A binder for this site on a PqqD family protein from Tolumonas has to satisfy two kinds of chemistry at once. An exposed strand offers backbone hydrogen bonds, while the helices beside it present hydrophobic side chains with charged residues around their rim. The binder is a nanobody, and both chains are numbered sequentially as shown. All structures and effects here come from a model's prediction of the interface, and none has been measured.

Target: MFLVRNPDVPSTEMKGEHVVMDLVSGKYFSLQGTAGVIWQLLSSPHTEAELVTKLAQQYQLDEANCYHDTHPFLEQLLAKGLIVQRD

Starting nanobody: QVQLVESGGGLVQAGGSLRLSCAASRRPLSRYNVAWFRQAPGKEREFVAKIYAVDGSTTYGDSVKGRFTISRDNAEYLVYLQMDSLKPEDTAVYYCAAVHEFSLVLVGEGAHYWGQGTQVTVSS

Computed backbone of the complex, before any changes:
Amino acid sequence: MFLVRNPDVPSTEMKGEHVVMDLVSGKYFSLQGTAGVIWQLLSSPHTEAELVTKLAQQYQLDEANCYHDTHPFLEQLLAKGLIVQRD
Amino acid sequence: QVQLVESGGGLVQAGGSLRLSCAASRRPLSRYNVAWFRQAPGKEREFVAKIYAVDGSTTYGDSVKGRFTISRDNAEYLVYLQMDSLKPEDTAVYYCAAVHEFSLVLVGEGAHYWGQGTQVTVSS
């Protein structure tokens, strides 16, 4: 199961931060730091396992804690329609 | 839930220095992007400085570049704002603000958690 940015969601990058528009509410959200890195990675399809591994390895994070934080964040992005699942 | 407390504000002469501190109640700030904002009476809140959790990188507002430095203590329980070459225009209430590194922030809110602020007054 792959996750990827919803192509209909406008986004822009400014000074290492990403701003995305929630199409339902019309509100803008900022993704900073690690959240922004996840957004950048999802410019191409990734499994959750691939995302967690890349983040944990790149930033020397504990993998279980990284999964614990990443999973609910990805669920939030899915629920807002900012990212989509593809098989 | 994160509760932030600022300290280190006060009165200082122009050209002087102050160091502000920000702490979270009973936890380190190591997993948070932490920023300082300031607000003078009758003005909008202004971004001052930010330090990122993931890599320790920093960004600064144009009005403070070269004069202010944001940093974390070695144990990552505190975030500091070192303010040098202070000017009367730096007079404001300074707020510490935090965003967990795995979160979304509404543009305009700036952060999820805010301190109560500490007054800095720079006299000429």

The nanobody's CDR3 runs along the target's strand and reaches onto the helices, with CDR1 and CDR2 adding contacts to one side. Edits are always in the nanobody, and each mutant is built on the current lead, initially this starting sequence.

The first mutant is Tyr52Lys/Glu101Tyr/Phe102Asn/Ser103Ile. In CDR2, Tyr52 hydrogen-bonds to the target's Glu17 and rests against its Gln32 and Gly33. In CDR3, Glu101 hydrogen-bonds to target Thr34, Ser103 makes only glancing contact, and Phe102 sits among the target's Thr34, Ile38, Asp69, Thr70 and Phe73. Predicted binding is far weaker, and the model cannot place the nanobody reliably. A small amide probably fills the phenylalanine's pocket poorly, though any of the edits could contribute.

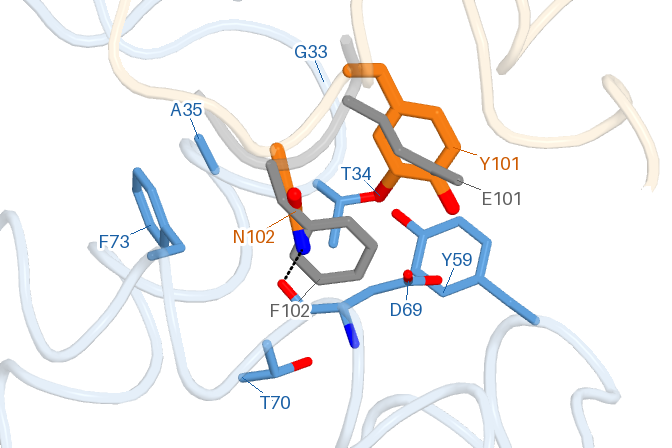
Phe102Asn and Glu101Tyr near target Thr34 and Phe73, with old side chains in gray, new ones in orange and target residues in blue. Dashes in these pictures mark polar contacts in a single prediction; a bond that most other predictions lack is treated as absent in the text.

His100Phe/Phe102Val/Val107Trp changes the same pocket residue, a histidine that grazes target Asp69, and a valine that pairs its backbone with target Tyr28 and leans on Phe29. Again predicted binding is much weaker, with no dependable arrangement. Valine may leave the pocket underfilled, or tryptophan may crowd the strand.

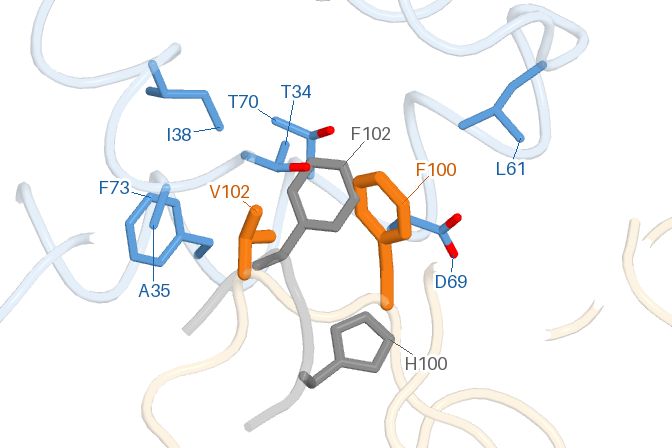
Phe102Val and His100Phe beside target Ile38, Asp69 and Phe73.

Lys50Tyr/Phe102Trp/Val107Ile enlarges the pocket and strand residues and replaces CDR2's Lys50, which forms a salt bridge with target Glu17 and a hydrogen bond with Gln32. The result is far weaker predicted binding and an uncertain placement. Losing the lysine's polar contacts is one possible cause.

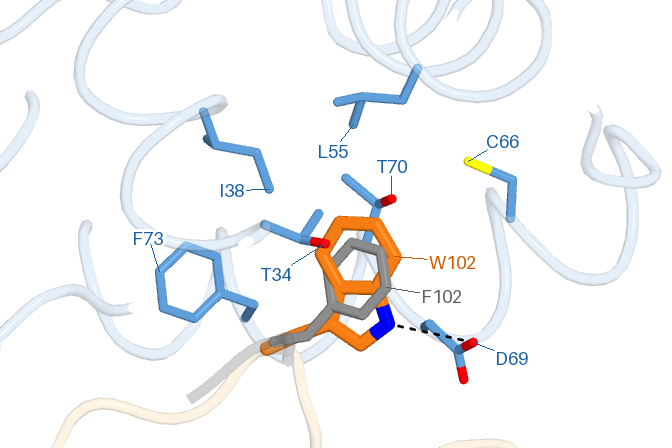
Phe102Trp among target Thr34, Ile38, Thr70 and Phe73.

Lys50Thr/Tyr52Leu/Val105Ile/Val107Ala replaces both partners of target Glu17, along with the valines whose backbones pair with target Ser30 and Tyr28. Predicted binding weakens sharply, leaving no trustworthy complex to inspect. Like the previous mutant, it alters both Lys50 and Val107, so their roles cannot be separated.

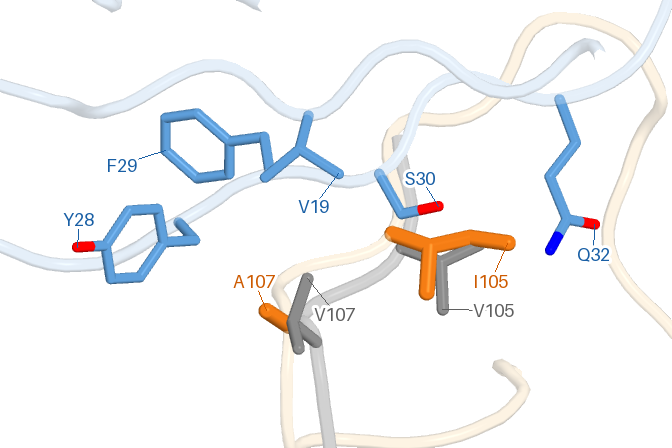
Val107Ala and Val105Ile along target Tyr28, Phe29 and Ser30.

Val99Met/Ser103Thr/Leu104Asn changes two lightly engaged CDR3 residues and Leu104, which nestles among the target's Phe29, Leu31, Phe73, Gln76, Leu77, Lys80 and Leu82. Predicted binding is far weaker, and the docking is unresolved. I suspect the asparagine, whose amide would give up water for a largely hydrophobic hollow.

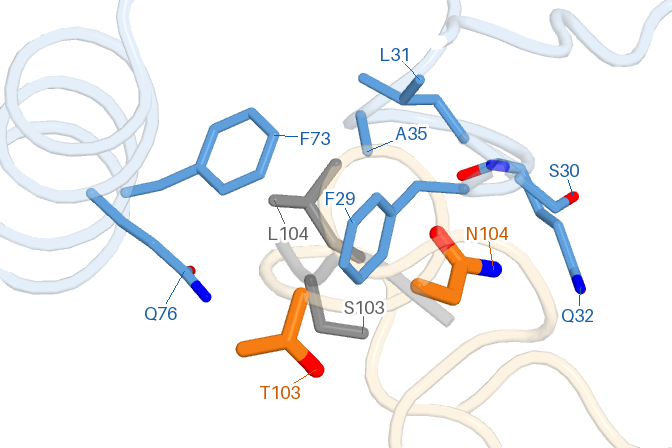
Leu104Asn and Ser103Thr, overlaid on the earlier design's pose, near target Phe29, Leu31 and Phe73.

Leu106Lys alone replaces a CDR3 leucine lying against target Lys27 and Phe29. Predicted binding is essentially unchanged, and the starting sequence remains the current lead. The lysine keeps the Phe29 contact while bringing its positive charge near target Lys27. Presumably its aliphatic stem stands in for leucine and its tip stays solvated.

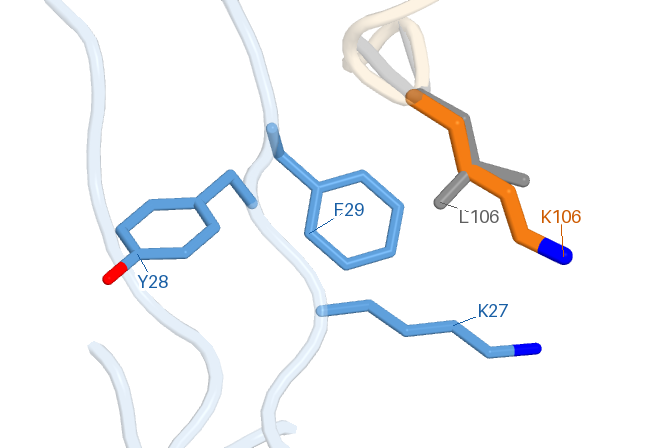
Leu106Lys beside target Lys27, Tyr28 and Phe29.

Asn33Gly/Phe102Trp/Leu104Val trims a CDR1 residue that brushes target Gln32 and Gly33, enlarges the pocket ring and shortens the leucine in the hollow. Predicted binding stays about level, and the edits are not kept. Trp102 hydrogen-bonds to target Thr70 and reaches Leu61 but loses Ile38. Val104 retains only the target's Phe29, Leu31 and Phe73, while Glu101 loses its hold on target Thr34. Gains and losses may cancel. Tryptophan can evidently fit, which points toward the other edits in Lys50Tyr/Phe102Trp/Val107Ile.

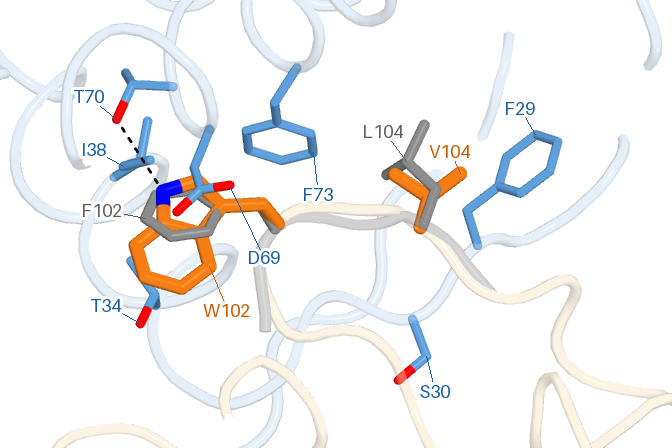
Leu104Val and Phe102Trp with target Phe29, Thr70 and Phe73.

Glu101Met replaces the glutamate that contacts and hydrogen-bonds to target Thr34 and makes a backbone bond to Ala35. Predicted binding is stronger, and this becomes the current lead. Met101 still lies against the threonine and bonds to both target residues through its backbone, while the nanobody's Arg31 settles against target Asp69. The carboxylate appears dispensable, and a neutral chain probably costs less to shield from water.

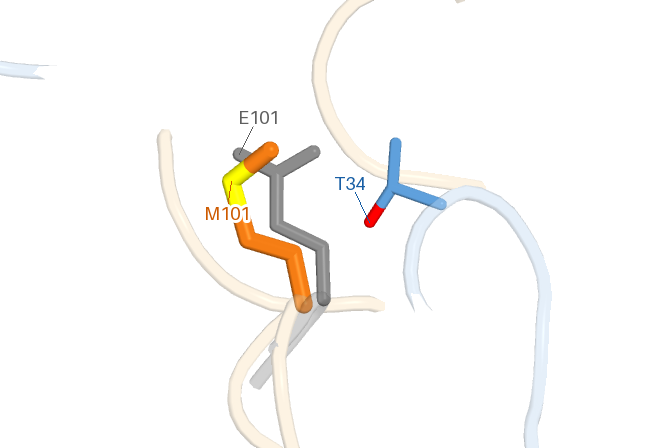
Glu101Met beside target Thr34.

Next comes Tyr52Glu/Ser57Thr/Leu106Pro/Gly110Glu. Tyr52 engages the target's Glu17, Gln32 and Gly33, Leu106 covers its Lys27 and Phe29, Gly110 skims its Gln32, and Ser57 has no lasting contact. This mutant has much weaker predicted binding. Glu52 only grazes target Gly33, Pro106 keeps just Phe29, and the salt bridge from Lys50 to target Glu17 disappears. Repulsion between Glu52 and that target glutamate is plausible, as is proline straining the paired strand.

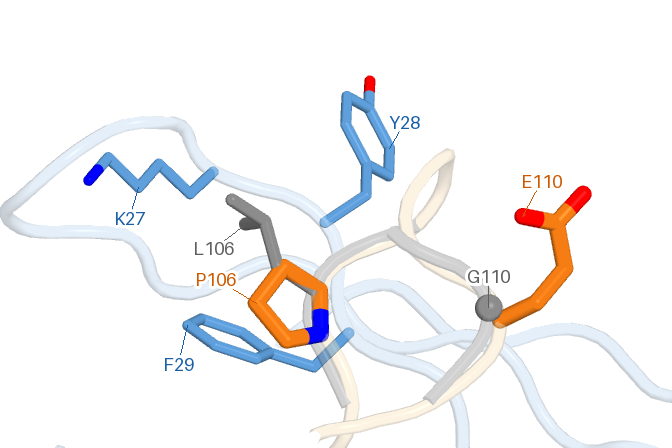
Leu106Pro and Gly110Glu, with target Lys27, Tyr28 and Phe29.

Arg31Lys/Tyr52Phe/Phe102Tyr swaps the CDR1 residue salt-bridged to target Asp69, removes the hydroxyl from the tyrosine bonded to target Glu17, and adds one to the pocket ring. Predicted binding strengthens, making this the current lead. Lys31 preserves the salt bridge, Phe52 rests on target Gly33, Tyr102 occupies much the same pocket, and Val54 gains contact with target Thr34. Both links to target Glu17 are gone, so they seem inessential, but no single edit can take the credit.

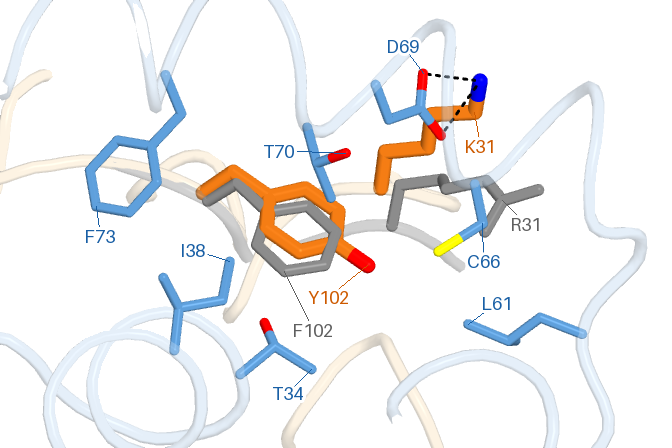
Phe102Tyr and Arg31Lys near target Ile38, Asp69 and Phe73.

Leu104Met changes the residue in the hollow lined by target Phe29, Leu31, Phe73, Leu77, Lys80 and Leu82. There is no appreciable change in predicted binding, and the current lead stands. Methionine trades target Phe73 for Gln76 and keeps the rest, suggesting that a flexible hydrophobic chain serves about as well as leucine.

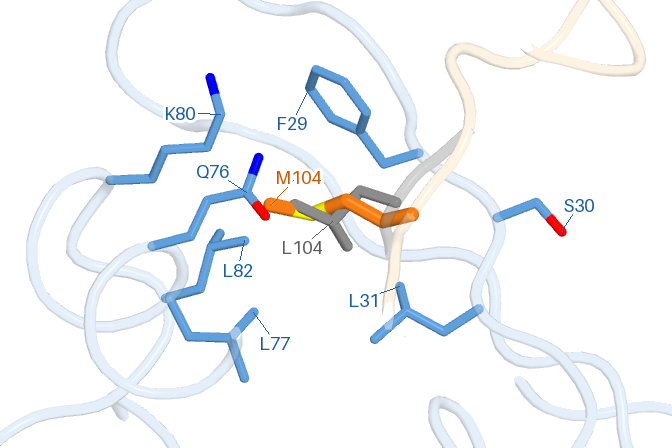
Leu104Met among target Phe29, Leu31, Leu77 and Leu82.

Val34Ile/Gly56Asn/Leu104Met/Leu106Lys revisits the leucines in the hollow and beside target Lys27, and changes a CDR1 and a CDR2 residue that make no persistent target contact. Predicted binding is stronger, and all four edits pass into the current lead. Met104 occupies the hollow without target Phe73, Lys106 lies against target Lys27 and Phe29, and Ile34 and Asn56 stay clear of the target. The contacts do not explain the gain. Each leucine edit was neutral alone, so an effect on loop shape or a cooperative one is possible.

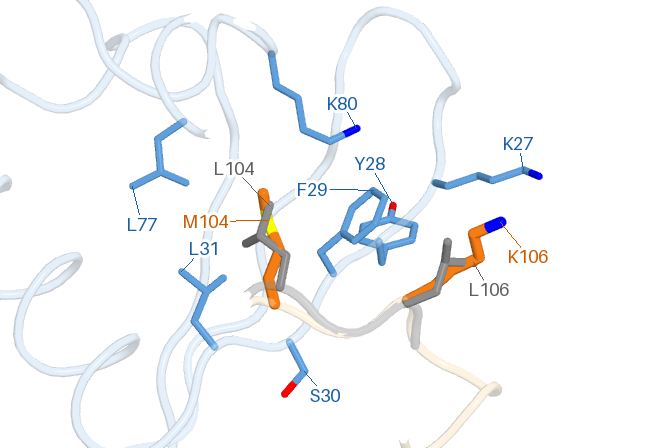
Leu104Met and Leu106Lys with target Lys27, Phe29, Leu31 and Leu77.

Phe52Tyr restores the hydroxyl on a ring that now covers target Gln32 and Gly33. Predicted binding is weaker. The tyrosine keeps only Gly33 and does not recover its bond to target Glu17, and Met101 loses its packing against target Thr34. In this background, a hydroxyl without a target partner may displace the ring slightly.

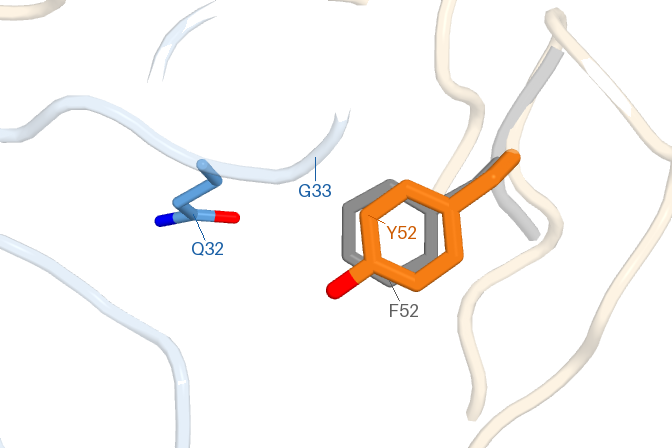
Phe52Tyr over target Gln32 and Gly33.

Phe52Ser takes the ring off that same pair of target residues. Here predicted binding is far weaker, with no reliable placement. Glycine leaves the target's backbone exposed, and a flat ring can probably cover it in a way that serine cannot.

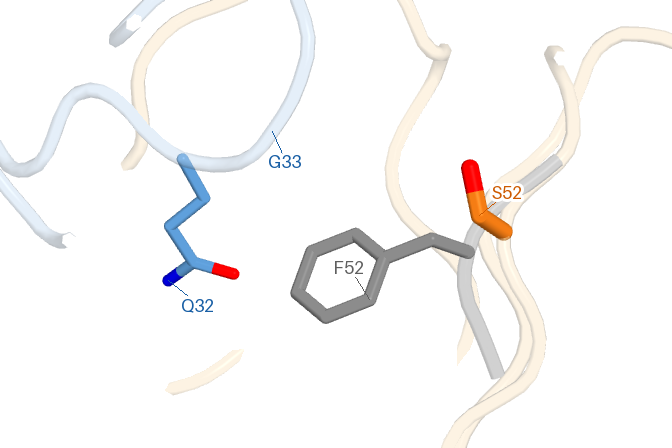
Phe52Ser beside target Gln32 and Gly33.

Phe52Tyr/Val105Leu/Lys106Arg combines the added hydroxyl with changes to the valine paired with target Ser30 and the lysine against target Lys27 and Phe29. Predicted binding is much weaker, a larger loss than with Phe52Tyr alone. Tyr52 again loses target Gln32, but Leu105 and Arg106 keep their predecessors' contacts, leaving the extra loss unexplained. Leucine may suit the strand conformation less well than beta-branched valine.

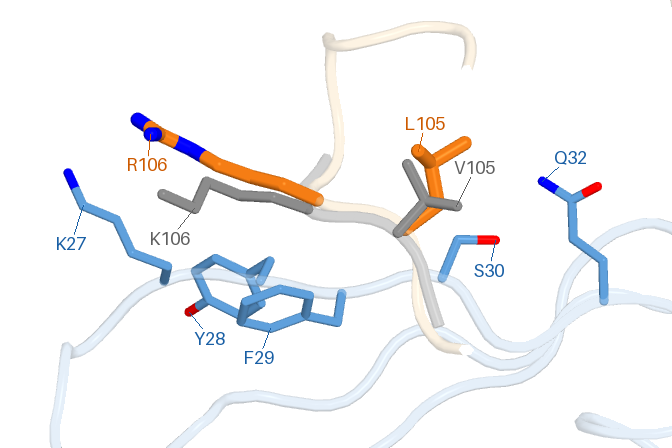
Lys106Arg and Val105Leu along target Lys27, Phe29 and Ser30.

Lys50His replaces a lysine whose remaining contact is a hydrogen bond to target Gln32. Predicted binding is far weaker, and the model finds no convincing complex. Histidine is shorter and mostly neutral, so reach or charge probably matters even without the salt bridge. This fits the earlier losses in mutants carrying tyrosine or threonine here.

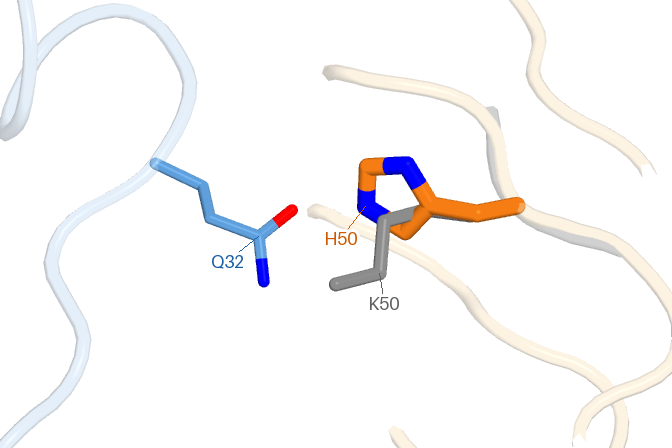
Lys50His, overlaid on the earlier design's pose, beside target Gln32.

The best design is therefore Arg31Lys/Val34Ile/Tyr52Phe/Gly56Asn/Glu101Met/Phe102Tyr/Leu104Met/Leu106Lys, with a confidently modelled interface and far stronger predicted binding than the start.

Final nanobody: QVQLVESGGGLVQAGGSLRLSCAASRRPLSKYNIAWFRQAPGKEREFVAKIFAVDNSTTYGDSVKGRFTISRDNAEYLVYLQMDSLKPEDTAVYYCAAVHMYSMVKVGEGAHYWGQGTQVTVSS

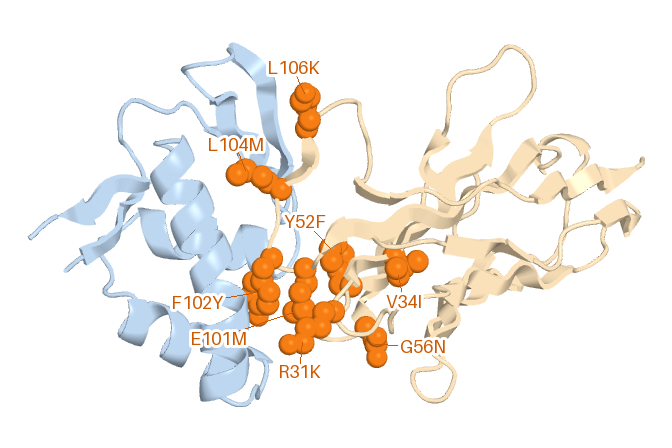
The final complex, with the target pale blue, the nanobody pale orange and side chains that differ from the start as orange spheres.

The predictions favor a CDR3 that pairs with target Tyr28 and Ser30 through valines at 107 and 105, while filling the neighboring recesses. Nanobody position 102 suits an aromatic ring between target Ile38 and Phe73. Position 104 suits leucine or methionine against target Phe29, Leu31 and Leu77, and position 101 does better with methionine than glutamate beside target Thr34. Position 106 accepts leucine or lysine. Outside CDR3, the favored arrangement is phenylalanine at 52 over target Gly33, lysine at 50 reaching target Gln32, and a positive residue at 31 facing target Asp69.

The clearest things to avoid are replacing Lys50 and putting serine or, in the final background, tyrosine at 52. Small side chains at 102, asparagine at 104, glutamate at 52, proline at 106 and replacements for the strand valines also accompany weaker predicted binding, though only in combination with other edits.